Client: Which surface does this minibinder cover? The target is the cyclic-phosphate processing Receiver domain-containing protein from Mycobacteriales.

Target sequence: MAPDVVGNRLKFSGRSAPVPVLSPPMKLFVDDLRDPPDTTWTVVRTSAEALEILRSGVLVTDLSLDHDLGGDDTSRPVVLYLAEYGGWPAIVRVHSANPVGIEWLTGMVERYGPGVSR

Starting binder: MTRLELLEDFAELARRIVIEFDYLDPGEPLDPEYVAMRLADLAMVREAAGDDPVVNGLVDDAEAALRDPEEGKARAEAVLAALREEVRREQ

Co-folded model of the target and the binder:
């Protein structure tokens, strides 16, 4: 646990930048039901699982997001984390069928991230 | 901690608050637990600021933004803009 004033800077509550890990880069597909287009993608089924990977420090190069993840779960917390942290995958796609969800995700990724890839 | 470092850290905090308002629908109040967390962070800024009236005034403004669902985003954006101007002046 780093001291609050390491390098004479304040450490605010909440999210911290992850420590990078030396591992192969990952393509991350977030969807509670559907499978990705091919086996090069790692699939997670919940926002919590996606966050666990992003917080681990593994380099994620491609992120593909469904909005609705079952029950009350959505991918919105994933996007909030990335907006706040700033460690966006270079390529972000939205593959949701929910038009309100698409608009919300796209707006955040365009405003704070790399923009949505086709 | 230098004044520049404090201003940069405060600007980062203000940026996070703006993003949290963007996460919400317009007029939706912030989660009370989130507000409590950011008020604690602002107390750290206030302590580091000592008697600095500009920084302390901006802390007051940020605290008010956190409690204002109708104008909170705009108020947080104004705090962020003012902090970025202070950073420019301090360099």
């Amino acid at each position: 646990m780093a001291p609050d004033v390491v390098g004479n800077r304040l450490k605010f509550s909440g999210r911290s930048a992850p420590v990078p890990v030396l591992s192969p880069p990952m393509k991350l597909f977030v969807d509670d039901l559907r499978d990705p287009p091919d086996t090069t993608w790692t699939v997670v089924r919940t926002s919590a699982e996606a966050l666990e990977i992003l917080r681990s420090g593994v380099l994620v190069t491609d992120l593909s997001l469904d909005h609705d993840l079952g029950g009350d779960d959505t991918s919105r917390p994933v996007v909030l984390y990335l907006a706040e942290y700033g460690g966006w995958p270079a390529i972000v796609r939205v593959h949701s069928a929910n038009p309100v969800g698409i608009e919300w995700l796209t707006g955040m990724v365009e405003r704070y991230g790399p923009g949505v890839s086709r | 901690m230098t004044r520049l470092e404090l201003l940069e850290d405060f600007a980062e905090l203000a940026r996070r608050i703006v993003i949290e308002f963007d996460y919400l629908d317009p007029g939706e109040p912030l989660d009370p637990e989130y507000v409590a967390m950011r008020l604690a962070d602002l107390a750290m800024v206030r302590e580091a600021a000592g008697d600095d009236p500009v920084v302390n005034g901006l802390v007051d403004d940020a605290e008010a933004a956190l409690r204002d669902p109708e104008e909170g985003k705009a108020r947080a954006e104004a705090v962020l803009a003012a902090l970025r101007e202070e950073v420019r002046r301090e360099q």

Consultant: It covers a loop near the target's N-terminus, N8 to R15, and a helical patch that includes L80, E84, W104 and Y112. Every structure and binding effect here is predicted by computation, not measured. Substitutions are always in the binder, and each mutant is compared with the reference, the best design so far.

Client: What do M44Q, P53E and A74R do?

Consultant: Predicted binding is essentially unchanged. M44 in helix 2 packs against target L10, whereas glutamine only brushes L10, K11 and F12. The other two positions make no lasting target contact. The starting design remains the reference.

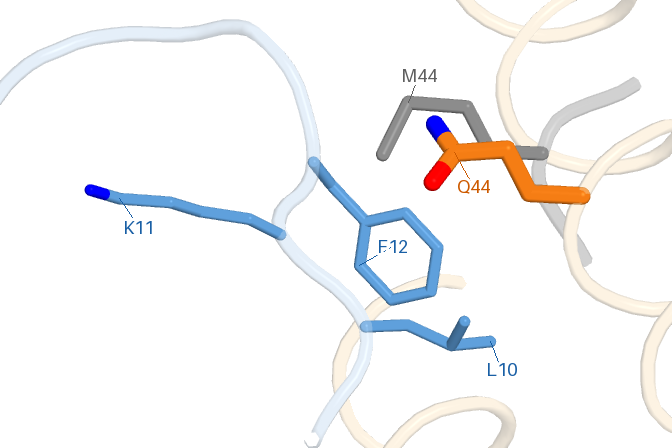
M44Q beside target L10, K11 and F12, with the old side chain gray, the new orange and target residues blue. Only one of the repeated predictions is pictured each time, with dashes for its possible hydrogen bonds; the discussion ignores those that don't recur across predictions.

Client: And D9W, L13Q, Y23M and M37S?

Consultant: Predicted affinity is far lower, with no reliable binding pose. In the reference, D9 forms a salt bridge with target R9, L13 and M37 rest on target F12 and S13 respectively, and Y23 lies against target R76, L80 and W104. Any of these could matter.

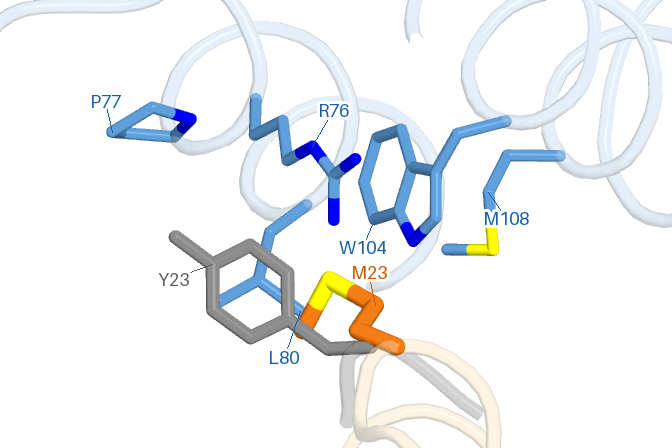
Y23M with target R76, L80 and W104.

Client: How about E5D, E8K, V18E and D22E?

Consultant: They are predicted to be strongly deleterious, and the binder cannot be placed confidently. E8K turns a salt-bridge partner of target R9 into a like charge. D22E lengthens a side chain that pairs with target R111 and hydrogen-bonds to Y112, perhaps spoiling that fit.

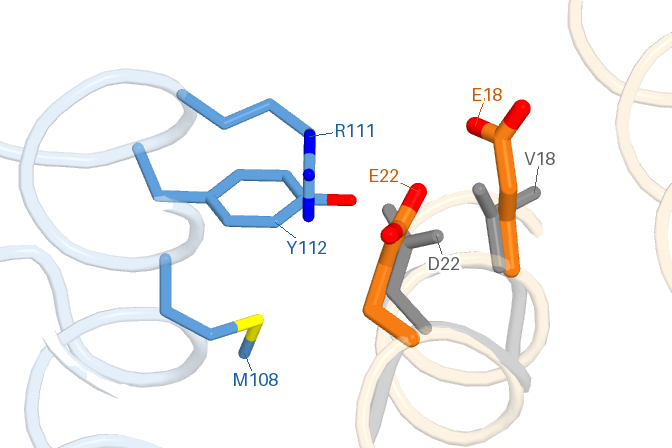
D22E and V18E near target M108, R111 and Y112.

Client: R15M with R38E?

Consultant: Predicted binding is greatly reduced, leaving the pose uncertain. Binder R15 hydrogen-bonds to the backbone of target A83 and E84, and R38 to that of target S13. Neither new side chain can donate such bonds, a plausible cause.

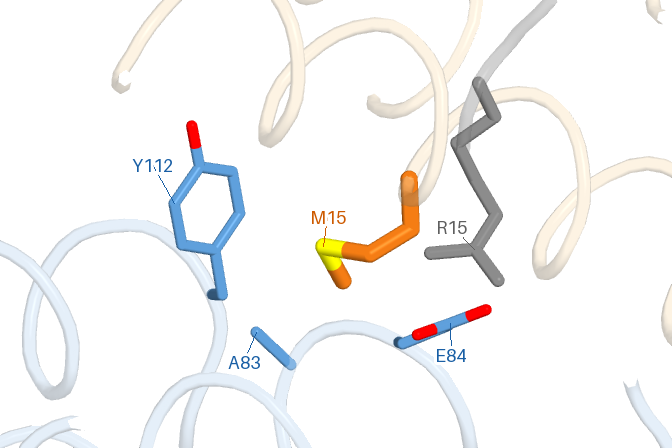
R15M beside target A83, E84 and Y112.

Client: What about D9E, R16L and D41L?

Consultant: The set is predicted to be neutral, so the reference stays. E9 gives up the salt bridge with target R9 and bonds to the backbone of F12 instead of L10. L16 packs on target E84, which arginine only grazed. L41 loses the hydrogen bonds to target S13 and lies against P3 and F12. Gains and losses may cancel.

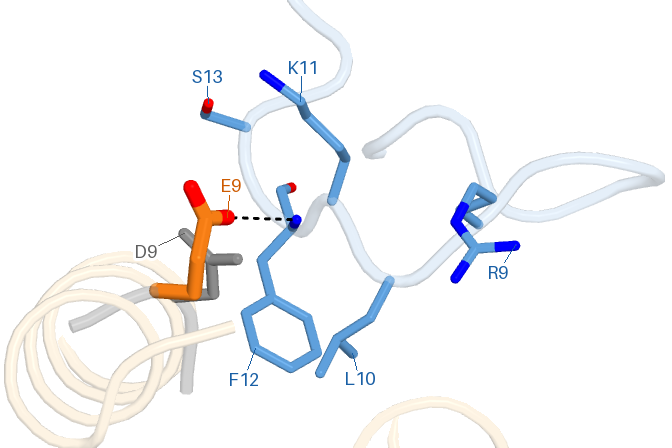
D9E along target R9 to S13.

Client: And D9E and R16L with L6M?

Consultant: Predicted binding is improved, making this the reference. E9 again bonds to the target F12 backbone, L16 packs on target E84, and M6 has no steady contact. Keeping D41 or adding M6 may explain the difference from the previous mutant. With both salt bridges to target R9 gone, the contacts offer no clear reason for the gain.

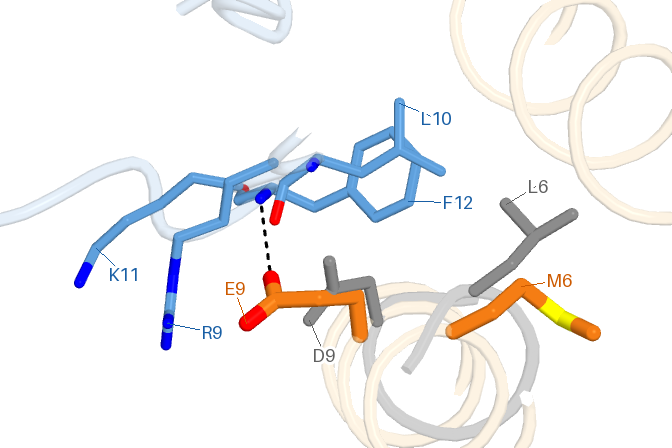
D9E and L6M near target R9, L10 and F12.

Client: What does I19V do alone?

Consultant: Predicted affinity is much lower, and no dependable pose emerges. I19 in helix 1 packs against target A83, E84 and Y112. Valine is one carbon smaller, which may leave too little packing in this particular background.

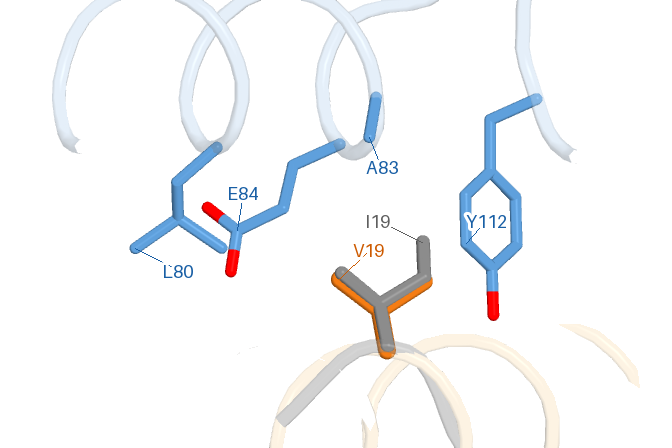
I19V among target L80, A83, E84 and Y112.

Client: Y23R with D41S?

Consultant: The pair is predicted to be highly deleterious, with no trustworthy pose. Arginine replaces the ring lying on target L80 and W104 and could bring positive charge near target R76. Serine also shortens the side chain touching target F12, so neither takes the blame alone.

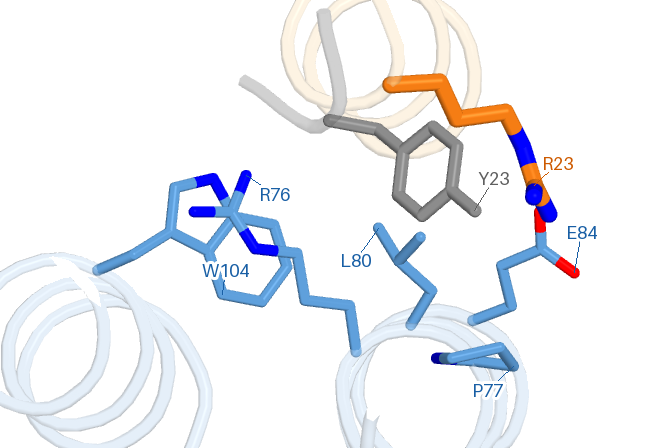
Y23R near target R76, L80 and W104.

Client: How do V18L, Y23V, D41Q and E77Y fare?

Consultant: Predicted binding is sharply reduced, and the pose is unresolved. Valine probably cannot span the target surface that Y23 covers, and E77Y removes the acid that pairs with target R111 in the reference.

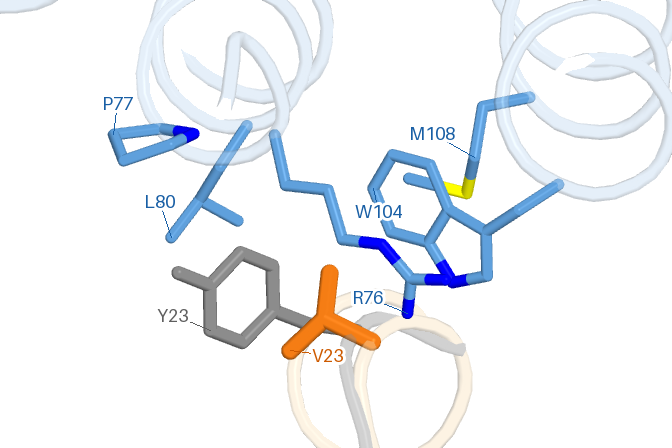
Y23V with target R76, L80 and W104.

Client: And M44Q by itself?

Consultant: It is predicted to be beneficial and joins the reference. Methionine packs on target P3 and L10, while glutamine only skims L10 and F12, so the contacts do not explain the gain. Its earlier neutral result came with other substitutions and another background.

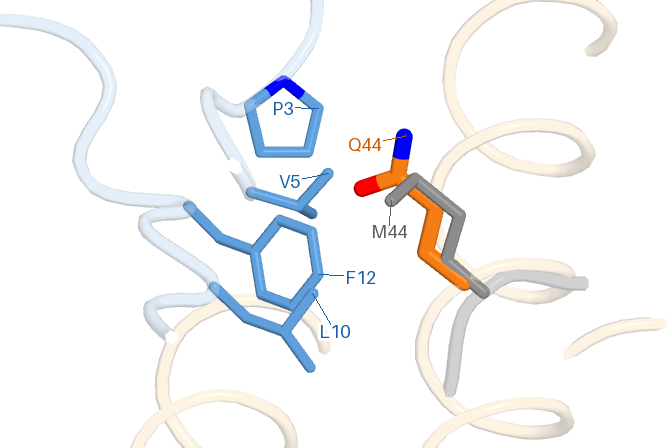
M44Q near target P3, L10 and F12.

Client: What about L13Y, R15G, D41E and Q44K?

Consultant: Predicted affinity falls a long way, with no convincing pose. L13 and D41 both touch target F12, and larger replacements may crowd it. Glycine removes binder R15's hydrogen bonds and tends to destabilize helices.

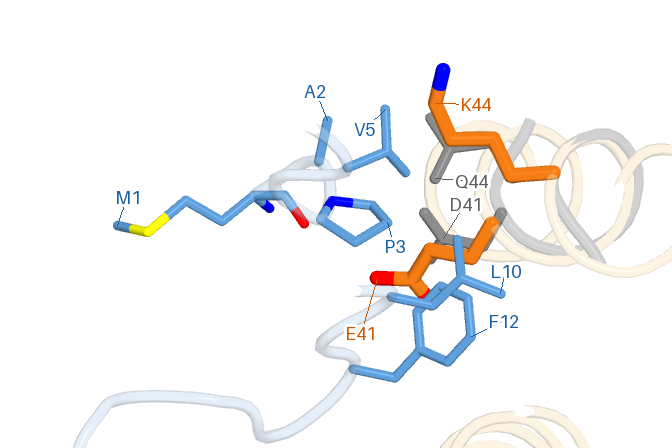
D41E and Q44K near target P3, L10 and F12.

Client: L16R alone?

Consultant: This reversion is predicted to be strongly deleterious, and the binder's placement becomes uncertain. It removes the leucine packed on target E84. Yet the starting design docks with arginine here, so the effect probably depends on the rest of the binder.

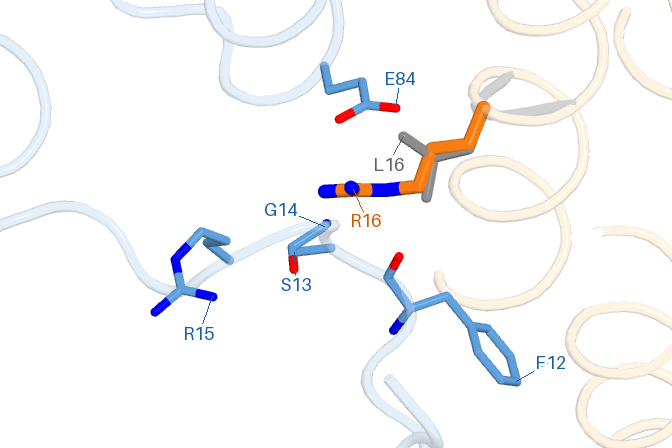
L16R near target F12, R15 and E84.

Client: And M1G, L13Y and R15F?

Consultant: Predicted binding is heavily reduced, without a reliable pose. Glycine lacks the side chain that touches target N8 and L10, tyrosine adds bulk beside target F12, and phenylalanine cannot hydrogen-bond to the backbone of target A83 and E84.

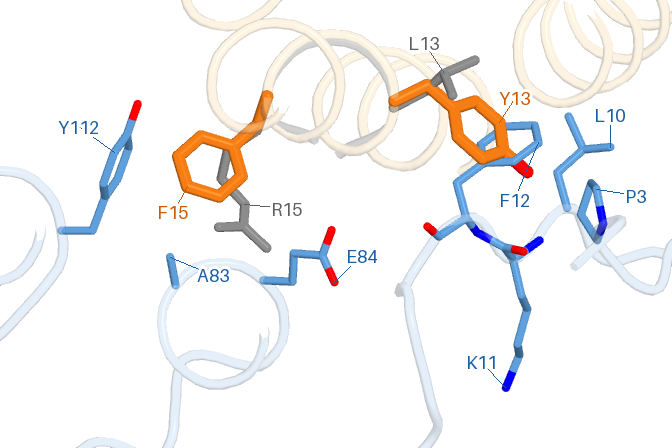
R15F and L13Y with target F12, A83 and E84.

Client: How about E9A, Y23F and V45L?

Consultant: Predicted affinity is far lower, and no pose is well defined. Y23F keeps its ring, but alanine cannot make E9's bond to the target F12 backbone, and leucine enlarges a side chain already against F12. The tyrosine hydroxyl's importance therefore remains open.

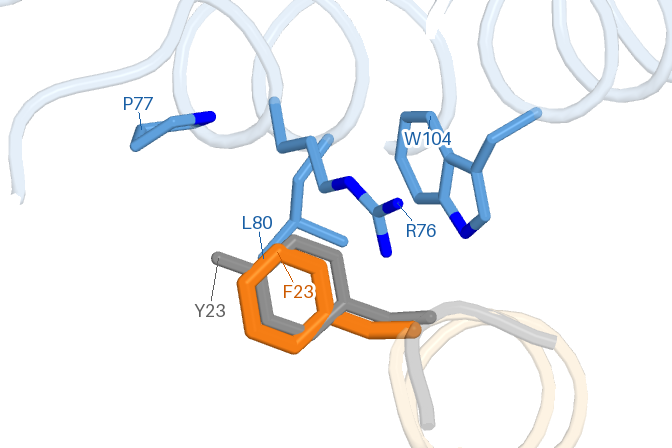
Y23F beside target R76, L80 and W104.

Client: M1R, R15A and D41T?

Consultant: These are predicted to be very deleterious, with the pose left in doubt. Binder M1 touches target N8 and L10, and D41 touches target F12. Losing R15's backbone bonds is again a suspect, though that residue is never changed alone.

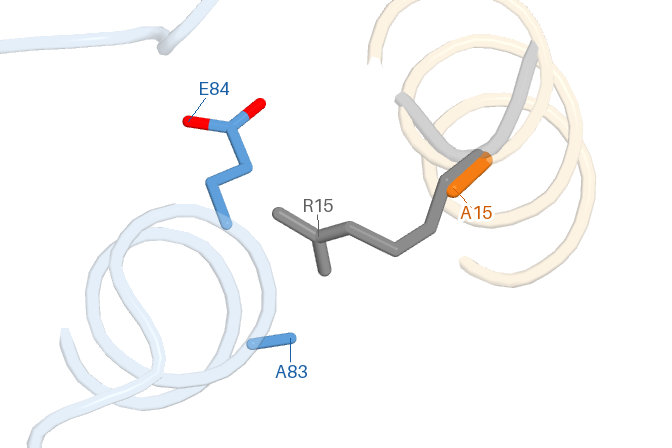
R15A beside target A83 and E84.

Client: What do L16I and V45E do?

Consultant: Predicted binding is reduced, and the pose shifts. I16 packs on target F12 as well as E84, but E45 loses valine's contact with F12, perhaps because a charge suits that ring poorly. Binder E12 gains a salt bridge with target R15, while binder R15 comes close to that same positive charge.

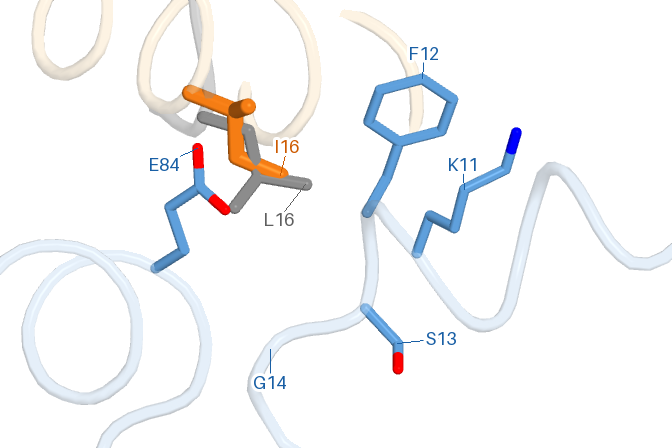
L16I near target F12, S13 and E84.

Client: And E9D with E20Y?

Consultant: Predicted affinity is higher, and both enter the reference. D9 regains its salt bridge with target R9 and its bond to the L10 backbone. Y20 makes no steady contact but removes an acid near target E84, probably easing repulsion. Binder E8 and D25 also gain salt bridges with target R9 and R76, respectively.

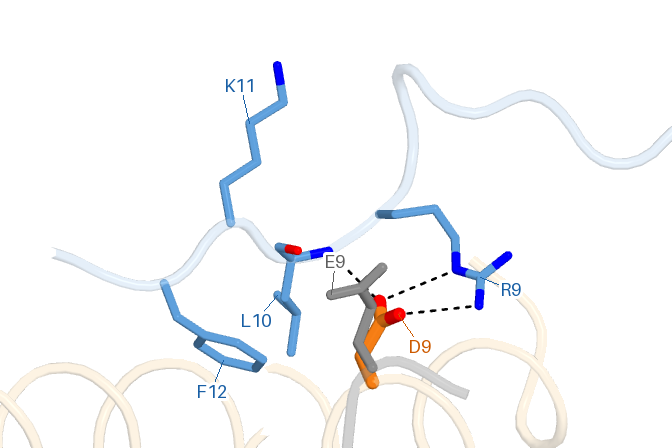
E9D beside target R9, L10 and F12.

Client: What about L16R, I19V, Y34R and V55I?

Consultant: Predicted binding is improved, and this becomes the reference. R16 hydrogen-bonds to the target E84 backbone and packs on E84 and Y85. R34, where tyrosine made no steady contact, forms a salt bridge with target E84, as does R38. V19 keeps isoleucine's partners, and I55 has no lasting contact. L16R and I19V are each deleterious alone in earlier predictions, so the new charge arrangement around target E84 may be what accommodates them.

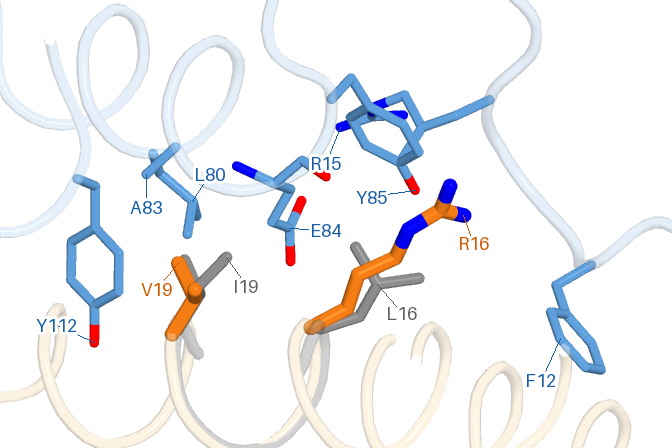
I19V and L16R with target A83, E84, Y85 and Y112.

Client: Which design is best overall?

Consultant: That one, with predicted affinity far higher than the start and a confidently modelled interface. It carries L6M, I19V, E20Y, Y34R, M44Q and V55I, with D9 and R16 restored.

Final binder: MTRLEMLEDFAELARRIVVYFDYLDPGEPLDPERVAMRLADLAQVREAAGDDPVINGLVDDAEAALRDPEEGKARAEAVLAALREEVRREQ

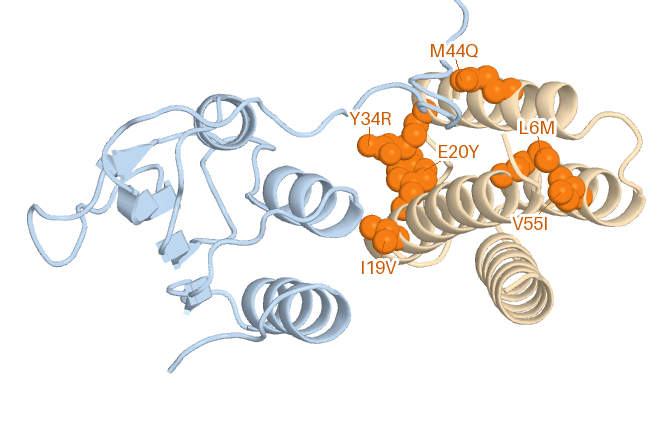
The final complex, with the target pale blue, the binder pale orange and side chains that differ from the start as orange spheres.

Client: So what does this target want from a binder?

Consultant: At the target's loop, the predictions favor binder acids E8 and D9 facing target R9, nonpolar L13 and V45 against target F12, and D41 bonding to target S13. Around target E84 they favor arginines at binder positions 15, 16, 34 and 38, with no acid at 20. The helical patch suits a branched nonpolar residue at 19, Y23 on target L80 and W104, and acids at 22 and 25 for target R111 and R76.

They argue against replacing binder R15 or Y23, or putting a charge at 45, although that evidence comes from combined substitutions. Positions 16 and 19 are best not changed without regard to their neighbors, since their predicted effects depend on context.